# Side-chain swaps in a nanobody against a bacterial nucleotidyltransferase domain-containing protein

Target sequence: MSAVSTTQLASRPAEVVREVARLAKEIFGQDVEVLWFGSWPRERARPHSDLDVAISAGRPIPPDKMGLLRDAVGEVPTLYEVDLVDLHAVGDRLKTEILRHGVRL

Starting nanobody, numbered sequentially along the chain: QVQLQESGGGLVQPGGSLRLSCTASESDFRVTIMGWYRQISGKERELVARINLSTNFIDYSDSVKGRFTITRDNTKNTVYLQMNSLKRGDTAVYYCNARVINPYEVKSIWGQGTQVTVSS

Predicted starting complex, target first:
């Protein structure tokens, strides 16, 4: 019987998104940009708020490559839900909000 | 801890100019967004100008567009606010704000404020 320890369940949001950024750069290359956006970097998050992460590769990311990242992120030991978006595939309103408030990881 | 060094305030006549600067101290935090807010006497603190250093996105309040310009020094954690065509209504305490991140957290830091007075 194996279980995730309670210390892994208490991982800080910044630590989780930093690991997501590391995985994204491993899969897409060190020159991609990874942006943490949403309520956490805006200091408006509730304790259970999702972690929102945008990837910018300069062009839309092929779905199979995005799937590799989603699979890798799914193995990160956290209770936070991580929402991944492709900056170059989202609508203009969301893209503007990511550019306005997002912080590079 | 990150500290903000502000400078450039003072007394100026209507139509005059001032340039504010704000430098974030070296630390294990990286500065991601910088700008200025102001508090006009009797009012709530309001955004003046802000630049996202990660994306280069710039916000200005409507009341200062065309008169104020925010710029950054790419070699330091410094931003400048050039304030031209100053009006009596621009009289306020101007606060530098920085959003900073390290591997463990993201947070906002405020400067101590600098007085700008537009009076003849």
């Amino acid at each position: 019987m194996s279980a995730v320890s309670t210390t892994q369940l208490a991982s800080r949001p910044a630590e989780v998104v930093r690991e997501v950024a590391r995985l994204a750069k491993e899969i897409f290359g060190q020159d991609v940009e990874v942006l943490w956006f949403g309520s956490w970097p805006r200091e408006r998050a509730r304790p259970h708020s999702d972690l929102d992460v945008a990837i910018s590769a300069g062009r839309p990311i092929p779905p199979d490559k995005m799937g590799l990242l989603r699979d890798a992120v799914g193995e990160v030991p956290t209770l936070y839900e991580v929402d991944l978006v492709d900056l170059h595939a989202v609508g203009d309103r969301l893209k503007t909000e990511i550019l306005r408030h997002g912080v590079r990881l | 801890q990150v500290q903000l060094q502000e400078s450039g305030g003072g007394l100026v006549q209507p139509g005059g100019s001032l340039r504010l600067s704000c430098t974030a101290s070296e630390s294990d935090f990286r500065v991601t967004i910088m700008g200025w807010y102001r508090q006009i006497s009797g009012k709530e603190r309001e955004l003046v100008a802000r630049i996202n250093l990660s994306t280069n996105f710039i916000d200005y309040s409507d009341s200062v567009k065309g008169r104020f310009t925010i710029t950054r020094d790419n070699t330091k954690n410094t931003v400048y606010l050039q304030m031209n065509s100053l009006k009596r209504g621009d009289t306020a305490v101007y606060y530098c704000n920085a959003r900073v991140i390290n591997p463990y957290e993201v947070k906002s830091i405020w400067g101590q404020g600098t007085q700008v007075t537009v009076s003849s």

Nothing was measured at the bench; all structures and outcomes came from computational prediction.

## S108N

Under S108N, the binder's predicted affinity moved downward. In CDR3, serine and asparagine both hydrogen-bonded to target E43 through backbone and side chain, so the local contacts did not explain the drop. Elsewhere, binder I33 lost touch with target H101. S108 stayed.

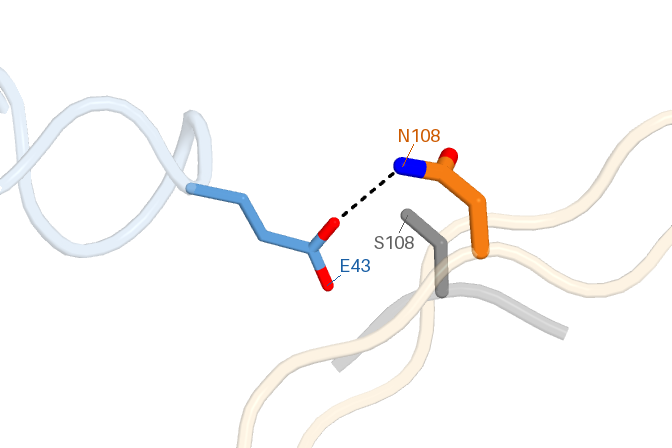
S108N beside target E43, with the old side chain in gray, the new one in orange and target residues in blue. Each close-up shows one of several predicted models, with close polar atoms joined by dashes; the text counts only contacts that most of the models share.

## R30S

With R30S in place, the binder was predicted to underperform the best design so far, still the starting sequence. In CDR1, R30 had hydrogen-bonded to the backbone of target R104, whereas serine made no lasting contact. It was probably too short to reach, and R30 was retained.

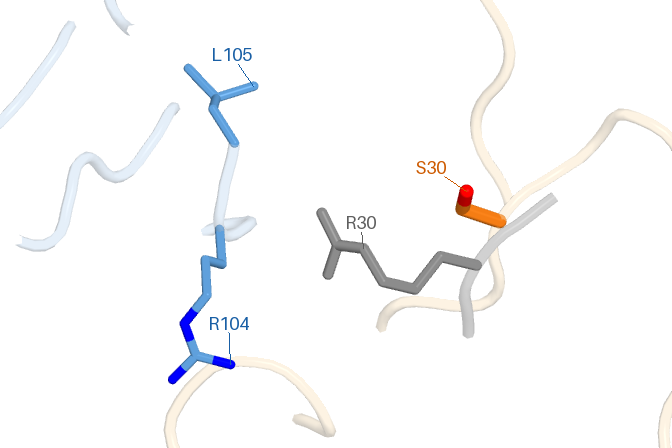
R30S with target R104 and L105.

## S54R

When S54R was present, the modelled hold on the target loosened sharply. S54, in CDR2, had nestled against target R104 and formed hydrogen bonds involving both backbones. The mutant could not be placed reliably, leaving no new contacts to read. A long, positive side chain beside a target arginine plausibly brought both crowding and repulsion.

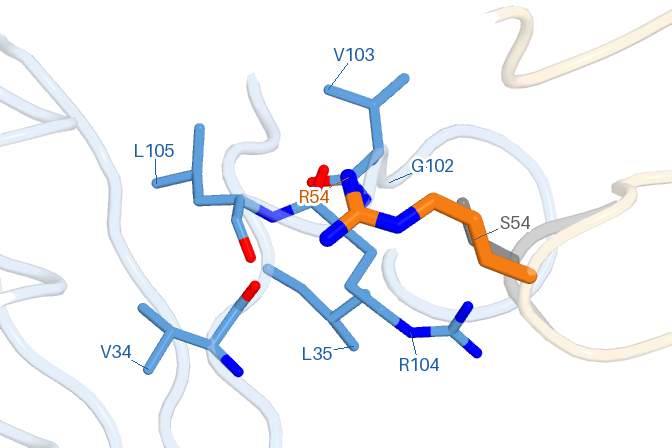
S54R laid onto the earlier design's pose, with target L35 and G102 through L105.

## S54Y and S108N

S54Y and S108N were evaluated together, and the computed call was strongly unfavorable. No dependable binding arrangement emerged to compare with the serines' bonds to target R104 and E43. S108N alone had cost less, which suggested that tyrosine added to the damage. Since tyrosine is uncharged, bulk was the simplest explanation covering both swaps at binder position 54.

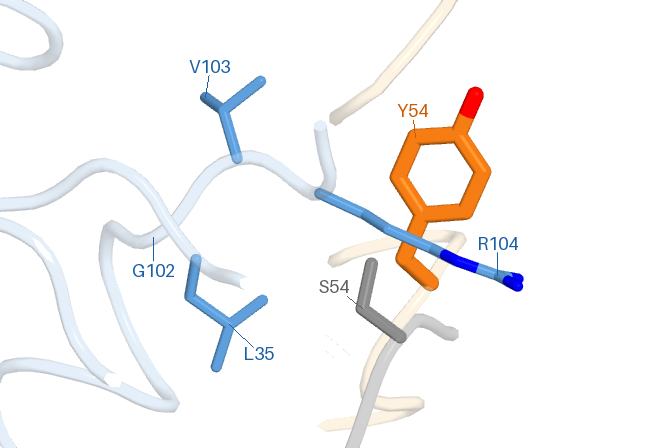
S54Y with target L35, G102, V103 and R104.

## N52S and E105W

Following N52S and E105W, predicted affinity decreased steeply, and the model could not settle on a complex. In CDR2, N52 had hydrogen-bonded to the backbone of target L99, R100 and G102, at the end of a helix. In CDR3, E105 had only grazed target A14. Losing the amide that bridged those backbone groups looked costly, but the new tryptophan could also have been responsible.

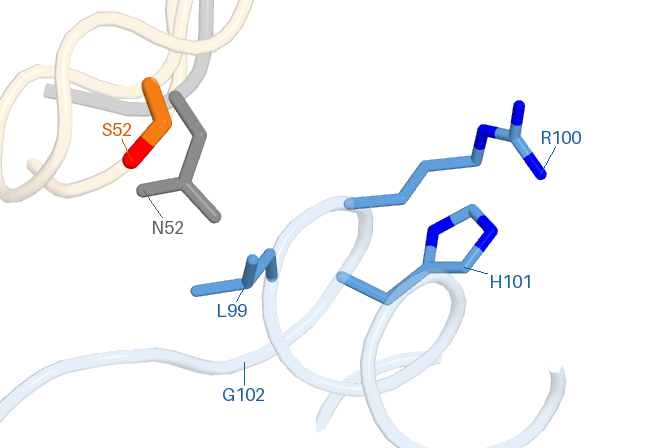
N52S laid onto the earlier design's pose, with target L99, R100, H101 and G102.

## L53V and F57S

Under L53V and F57S, both in CDR2, expected affinity fell a long way, and the mutant's placement was uncertain. Binder L53 had merely brushed target R104, while F57 had lain across T96, L99 and R100 on the target helix. Serine could hardly cover the same surface as an aromatic ring, making it the likelier cause, although neither swap was tested alone.

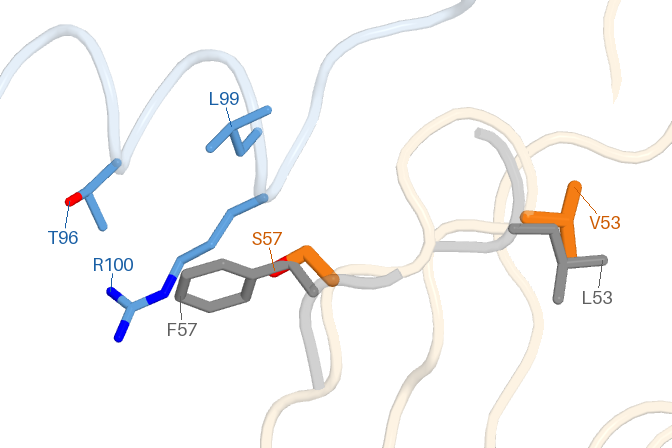
The L53V and F57S mutant near target T96, L99 and R100.

## P103V

With P103V in place, the binder was predicted to roughly match the best design so far. Proline and valine both rested against target R18 from CDR3, and neither could answer its charge. The proline ring itself seemed dispensable, but the swap was not carried forward.

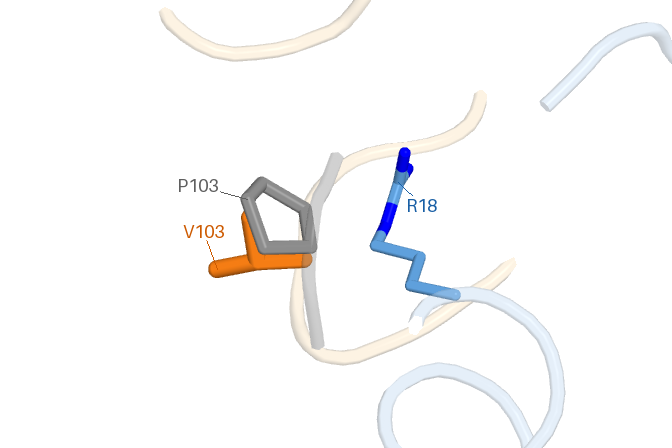
P103V beside target R18.

## P103D

When P103D was present, the modelled hold on the target tightened. Aspartate replaced proline's nonpolar contact with a salt bridge to target R18. Binder Y104 also picked up target R12, while binder I33 and V106 lost target H101 and W36, respectively. Given the neutral result with valine, charge pairing was the likely benefit. This mutant became the best design so far.

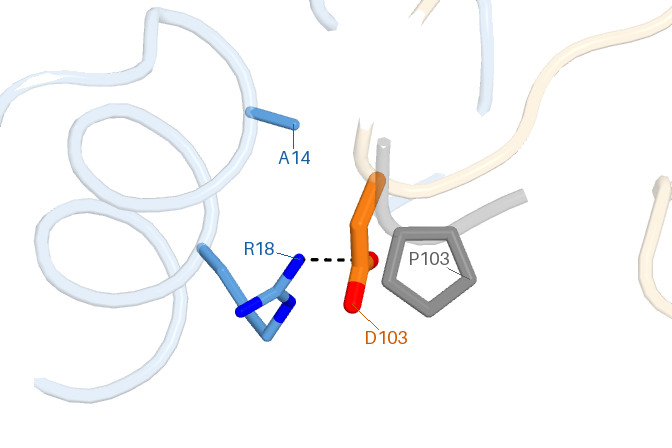
P103D with target A14 and R18, the old binder laid onto the new pose.

## T32S and V106L

T32S and V106L were assessed as a pair, and the computed call was favorable. In CDR1, serine kept threonine's contact with target V103. In CDR3, valine had touched target P41 and E43, whereas leucine reached W36, P41 and V103. Binder R99 also gained a salt bridge to target E43. The longer leucine plausibly filled this hydrophobic patch better, though the credit could not be divided. Both swaps were carried forward.

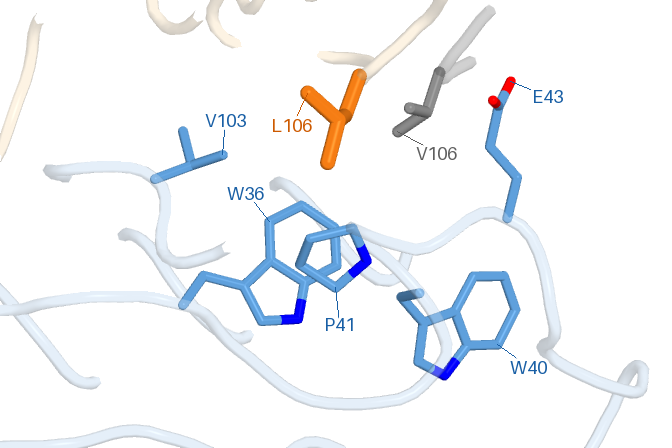
V106L among target W36, W40, P41, E43 and V103.

## R50F and L106V

Following R50F and L106V, predicted affinity decreased greatly relative to the best design so far. In CDR2, R50 had sat close to the like-charged target R100, and phenylalanine replaced that with a nonpolar contact. However, valine at binder position 106 no longer reached target V103, and binder R99 lost its salt bridge to target E43. Any relief from removing the like charge was not enough, and either swap might have done the harm.

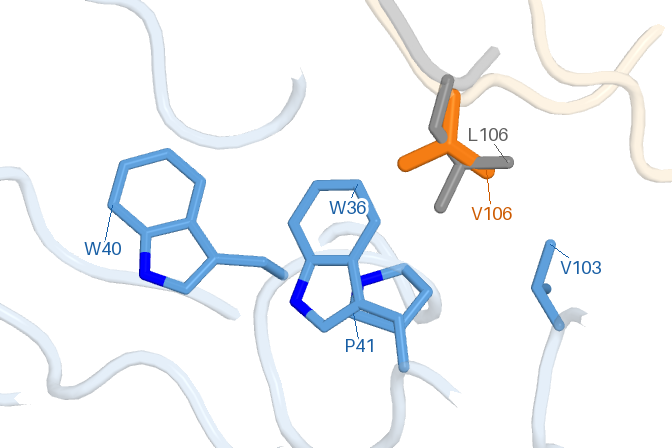
L106V with target W36, W40, P41 and V103.

## R99L

Under R99L, the binder's predicted affinity moved upward. This CDR3 arginine had formed a salt bridge with target E43 and a hydrogen bond to the backbone of target P41. Leucine gave those up and settled against target P41 and V103.

The pose shifted as well. Binder L106 left target P41 and paired its backbone with L9 in a target strand, binder E105 hydrogen-bonded to target Q8, and binder R50 to target H101. Leucine probably suited the nonpolar surface and let CDR3 lie along that strand, which appeared to be worth more than the salt bridge. R99L joined the best design so far.

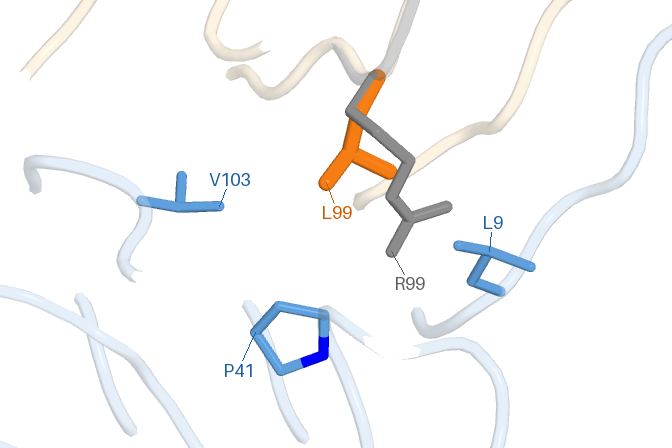
R99L with target L9, P41 and V103, the old binder laid onto the new pose.

## F57W and L106V

With F57W and L106V in place, the binder was predicted to underperform the best design so far. Tryptophan covered the same target residues as phenylalanine: T96, L99 and R100. Binder L106 had lain against target L9 and W36, its backbone bonded to L9 and A10, but valine touched W36 and P41 instead. The pose moved, and binder S108 lost its backbone pairing with target T7. That pointed toward the valine, without clearing the tryptophan.

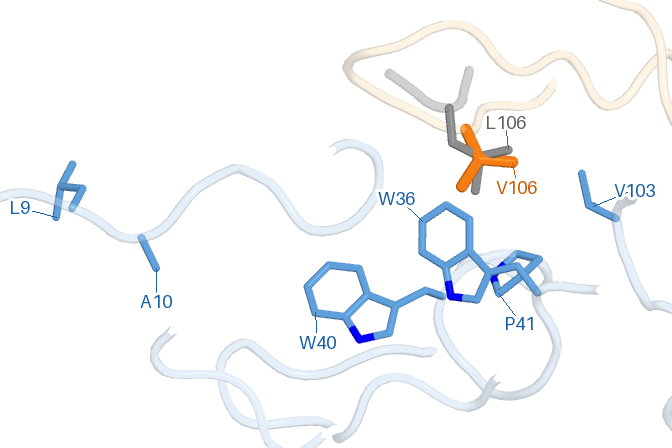
L106V with target L9, A10, W36, W40, P41 and V103.

## L106Y

When L106Y was present, the modelled hold loosened considerably. Tyrosine lay against target W36, W40 and P41 and hydrogen-bonded to the backbone of W40. However, leucine's backbone bonds to target L9 and A10 disappeared, as did the bond from binder E105 to target Q8. The ring apparently could not take leucine's place with the strand pairing intact, and its new contacts did not compensate.

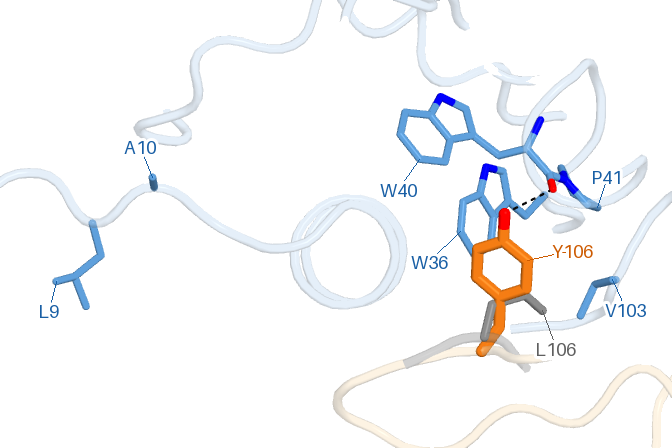
L106Y with target L9, A10, W36, W40, P41 and V103.

## L106A

L106A was evaluated alone, and the computed call was strongly unfavorable. Alanine retained only the contact with target W36. The pose shifted, and binder residues 105 through 108 lost their contacts with the target strand. With both smaller and larger residues faring poorly, leucine's fit between target L9 and W36 seemed to support the neighboring backbone bonds.

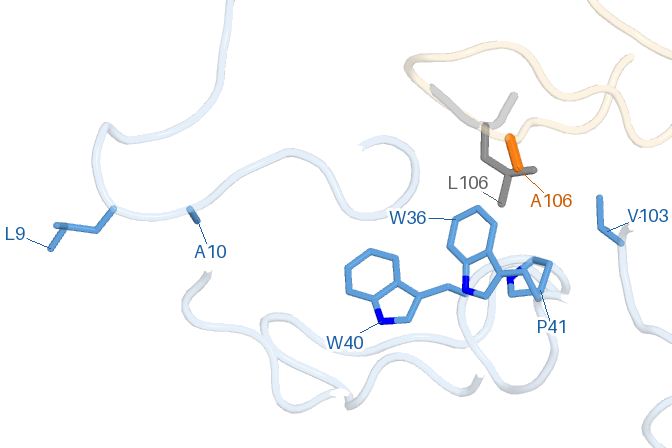
L106A with target L9, A10, W36, W40, P41 and V103.

## R30Y and L106R

Following R30Y and L106R, predicted affinity decreased sharply. Binder R30 had bonded to the backbone of target R104 while sitting near the like-charged R18; tyrosine instead touched target V103. In a shifted pose, arginine at binder position 106 left target L9, A10 and W36 for W40, P41 and E43. A charged group probably suited leucine's site poorly, but both positions had already proved sensitive, so either swap could have contributed.

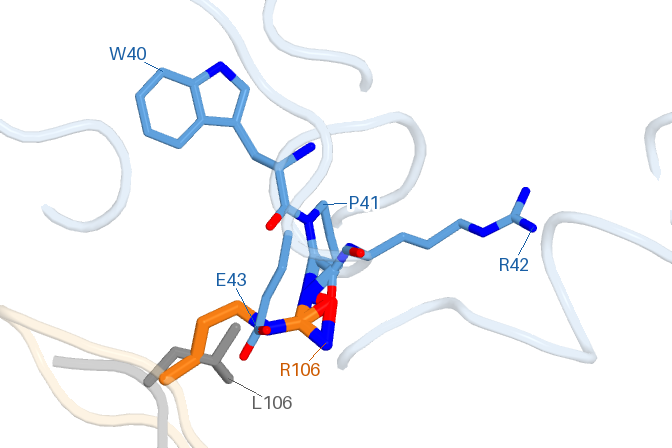
L106R with target W40, P41, R42 and E43, the old binder laid onto the new pose.

## F57Y and S108F

Under F57Y and S108F, expected affinity moved downward. Tyrosine preserved the contacts with target T96, L99 and R100. Binder S108 had touched target L9 and paired its backbone with T7, whereas phenylalanine lay against target P41, R42 and E43. The pose changed, and binder L106 also came away from target L9. Disrupted strand pairing was a plausible cause, though the swaps were not separated.

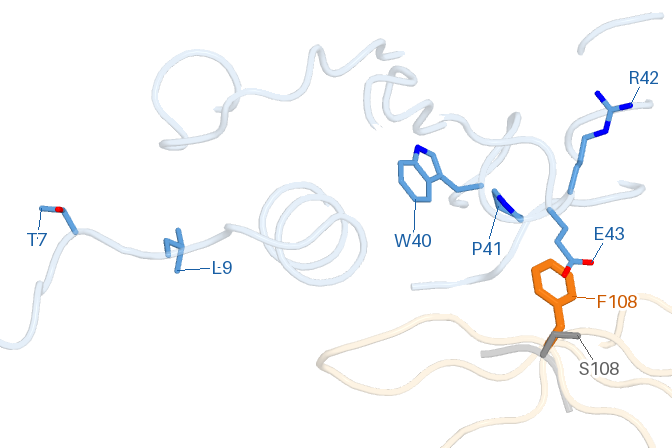
S108F with target T7, L9, W40, P41, R42 and E43.

## S32V and S108V

With S32V and S108V in place, the binder was predicted to fall short of the best design so far. Valine at binder position 32 still touched target V103. Valine at 108 kept the backbone bond to target T7 and the contact with L9, and added E43. Binder R50 lost its hydrogen bond to target H101, but the contacts offered no clear link between either swap and the decline.

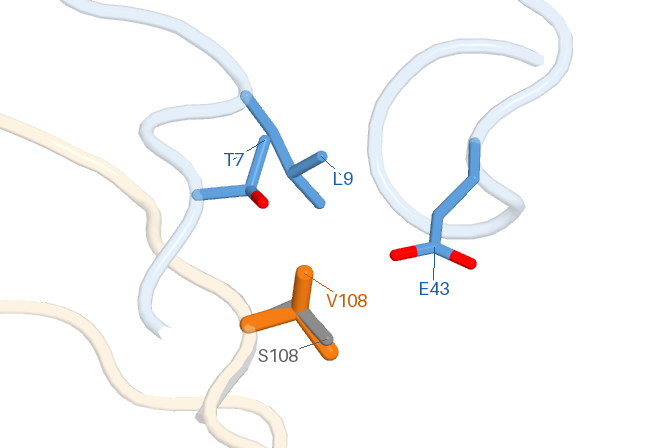
S108V with target T7, L9 and E43.

## S108L

When S108L was present, the modelled hold stayed about the same. Leucine preserved the backbone bond to target T7 and the contact with L9, and also reached E43, while binder S54 lost contacts with target R104. Position 108 evidently had room for leucine in this pose, but with no predicted gain, serine stayed.

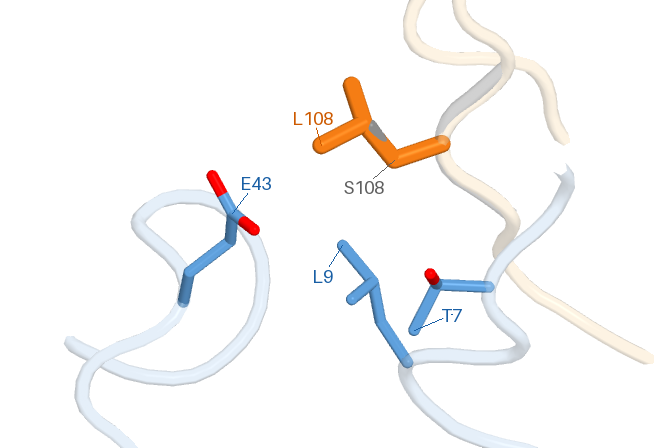
S108L with target T7, L9 and E43.

## S32G

S32G was assessed by itself, and the computed call was neutral. Serine had rested against target V103, which glycine only skimmed. Neighboring binder I33 gained a contact with that valine, perhaps making up the difference. The swap was not adopted.

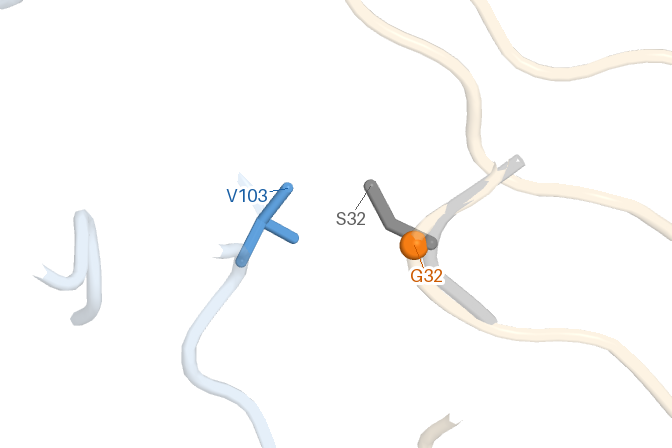
S32G beside target V103.

## The overall best design

The best design carried T32S, R99L, P103D and V106L. It was predicted to bind far better than the starting nanobody, with a confidently modelled interface.

Its sequence: QVQLQESGGGLVQPGGSLRLSCTASESDFRVSIMGWYRQISGKERELVARINLSTNFIDYSDSVKGRFTITRDNTKNTVYLQMNSLKRGDTAVYYCNALVINDYELKSIWGQGTQVTVSS

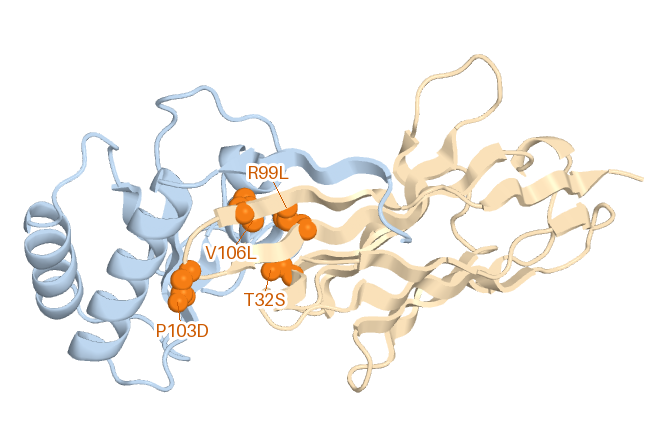
The final complex, with the target in pale blue, the binder in pale orange and side chains that differ from the start as orange spheres.

## What this target wants from a binder

The predictions favored a CDR3 running along the target's N-terminal strand, with binder L106, S108 and framework W110 pairing backbones with target residues between V4 and A10. Leucine was preferred at binder position 106, against target L9 and W36, and at 99, against target P41 and V103. Binder position 103 did best with an acidic side chain facing target R18.

Around the target's C-terminal helix and loop, the predictions favored keeping binder R30 and a small S54 by target R104, and the N52 amide against the target backbone. They also supported an aromatic F57 over target T96, L99 and R100, although the evidence for N52 and F57 came from paired swaps. Binder D59, never varied, kept its salt bridge with target R100. Binder position 32 tolerated glycine, and 108 tolerated leucine.

The main things to avoid, by these predictions, were bulk at binder position 54, shortening R30, and replacing L106 with a smaller, aromatic or charged residue. Once the strand pairing had formed, every mutant that disrupted it was predicted to bind less well, even when it gained contacts elsewhere.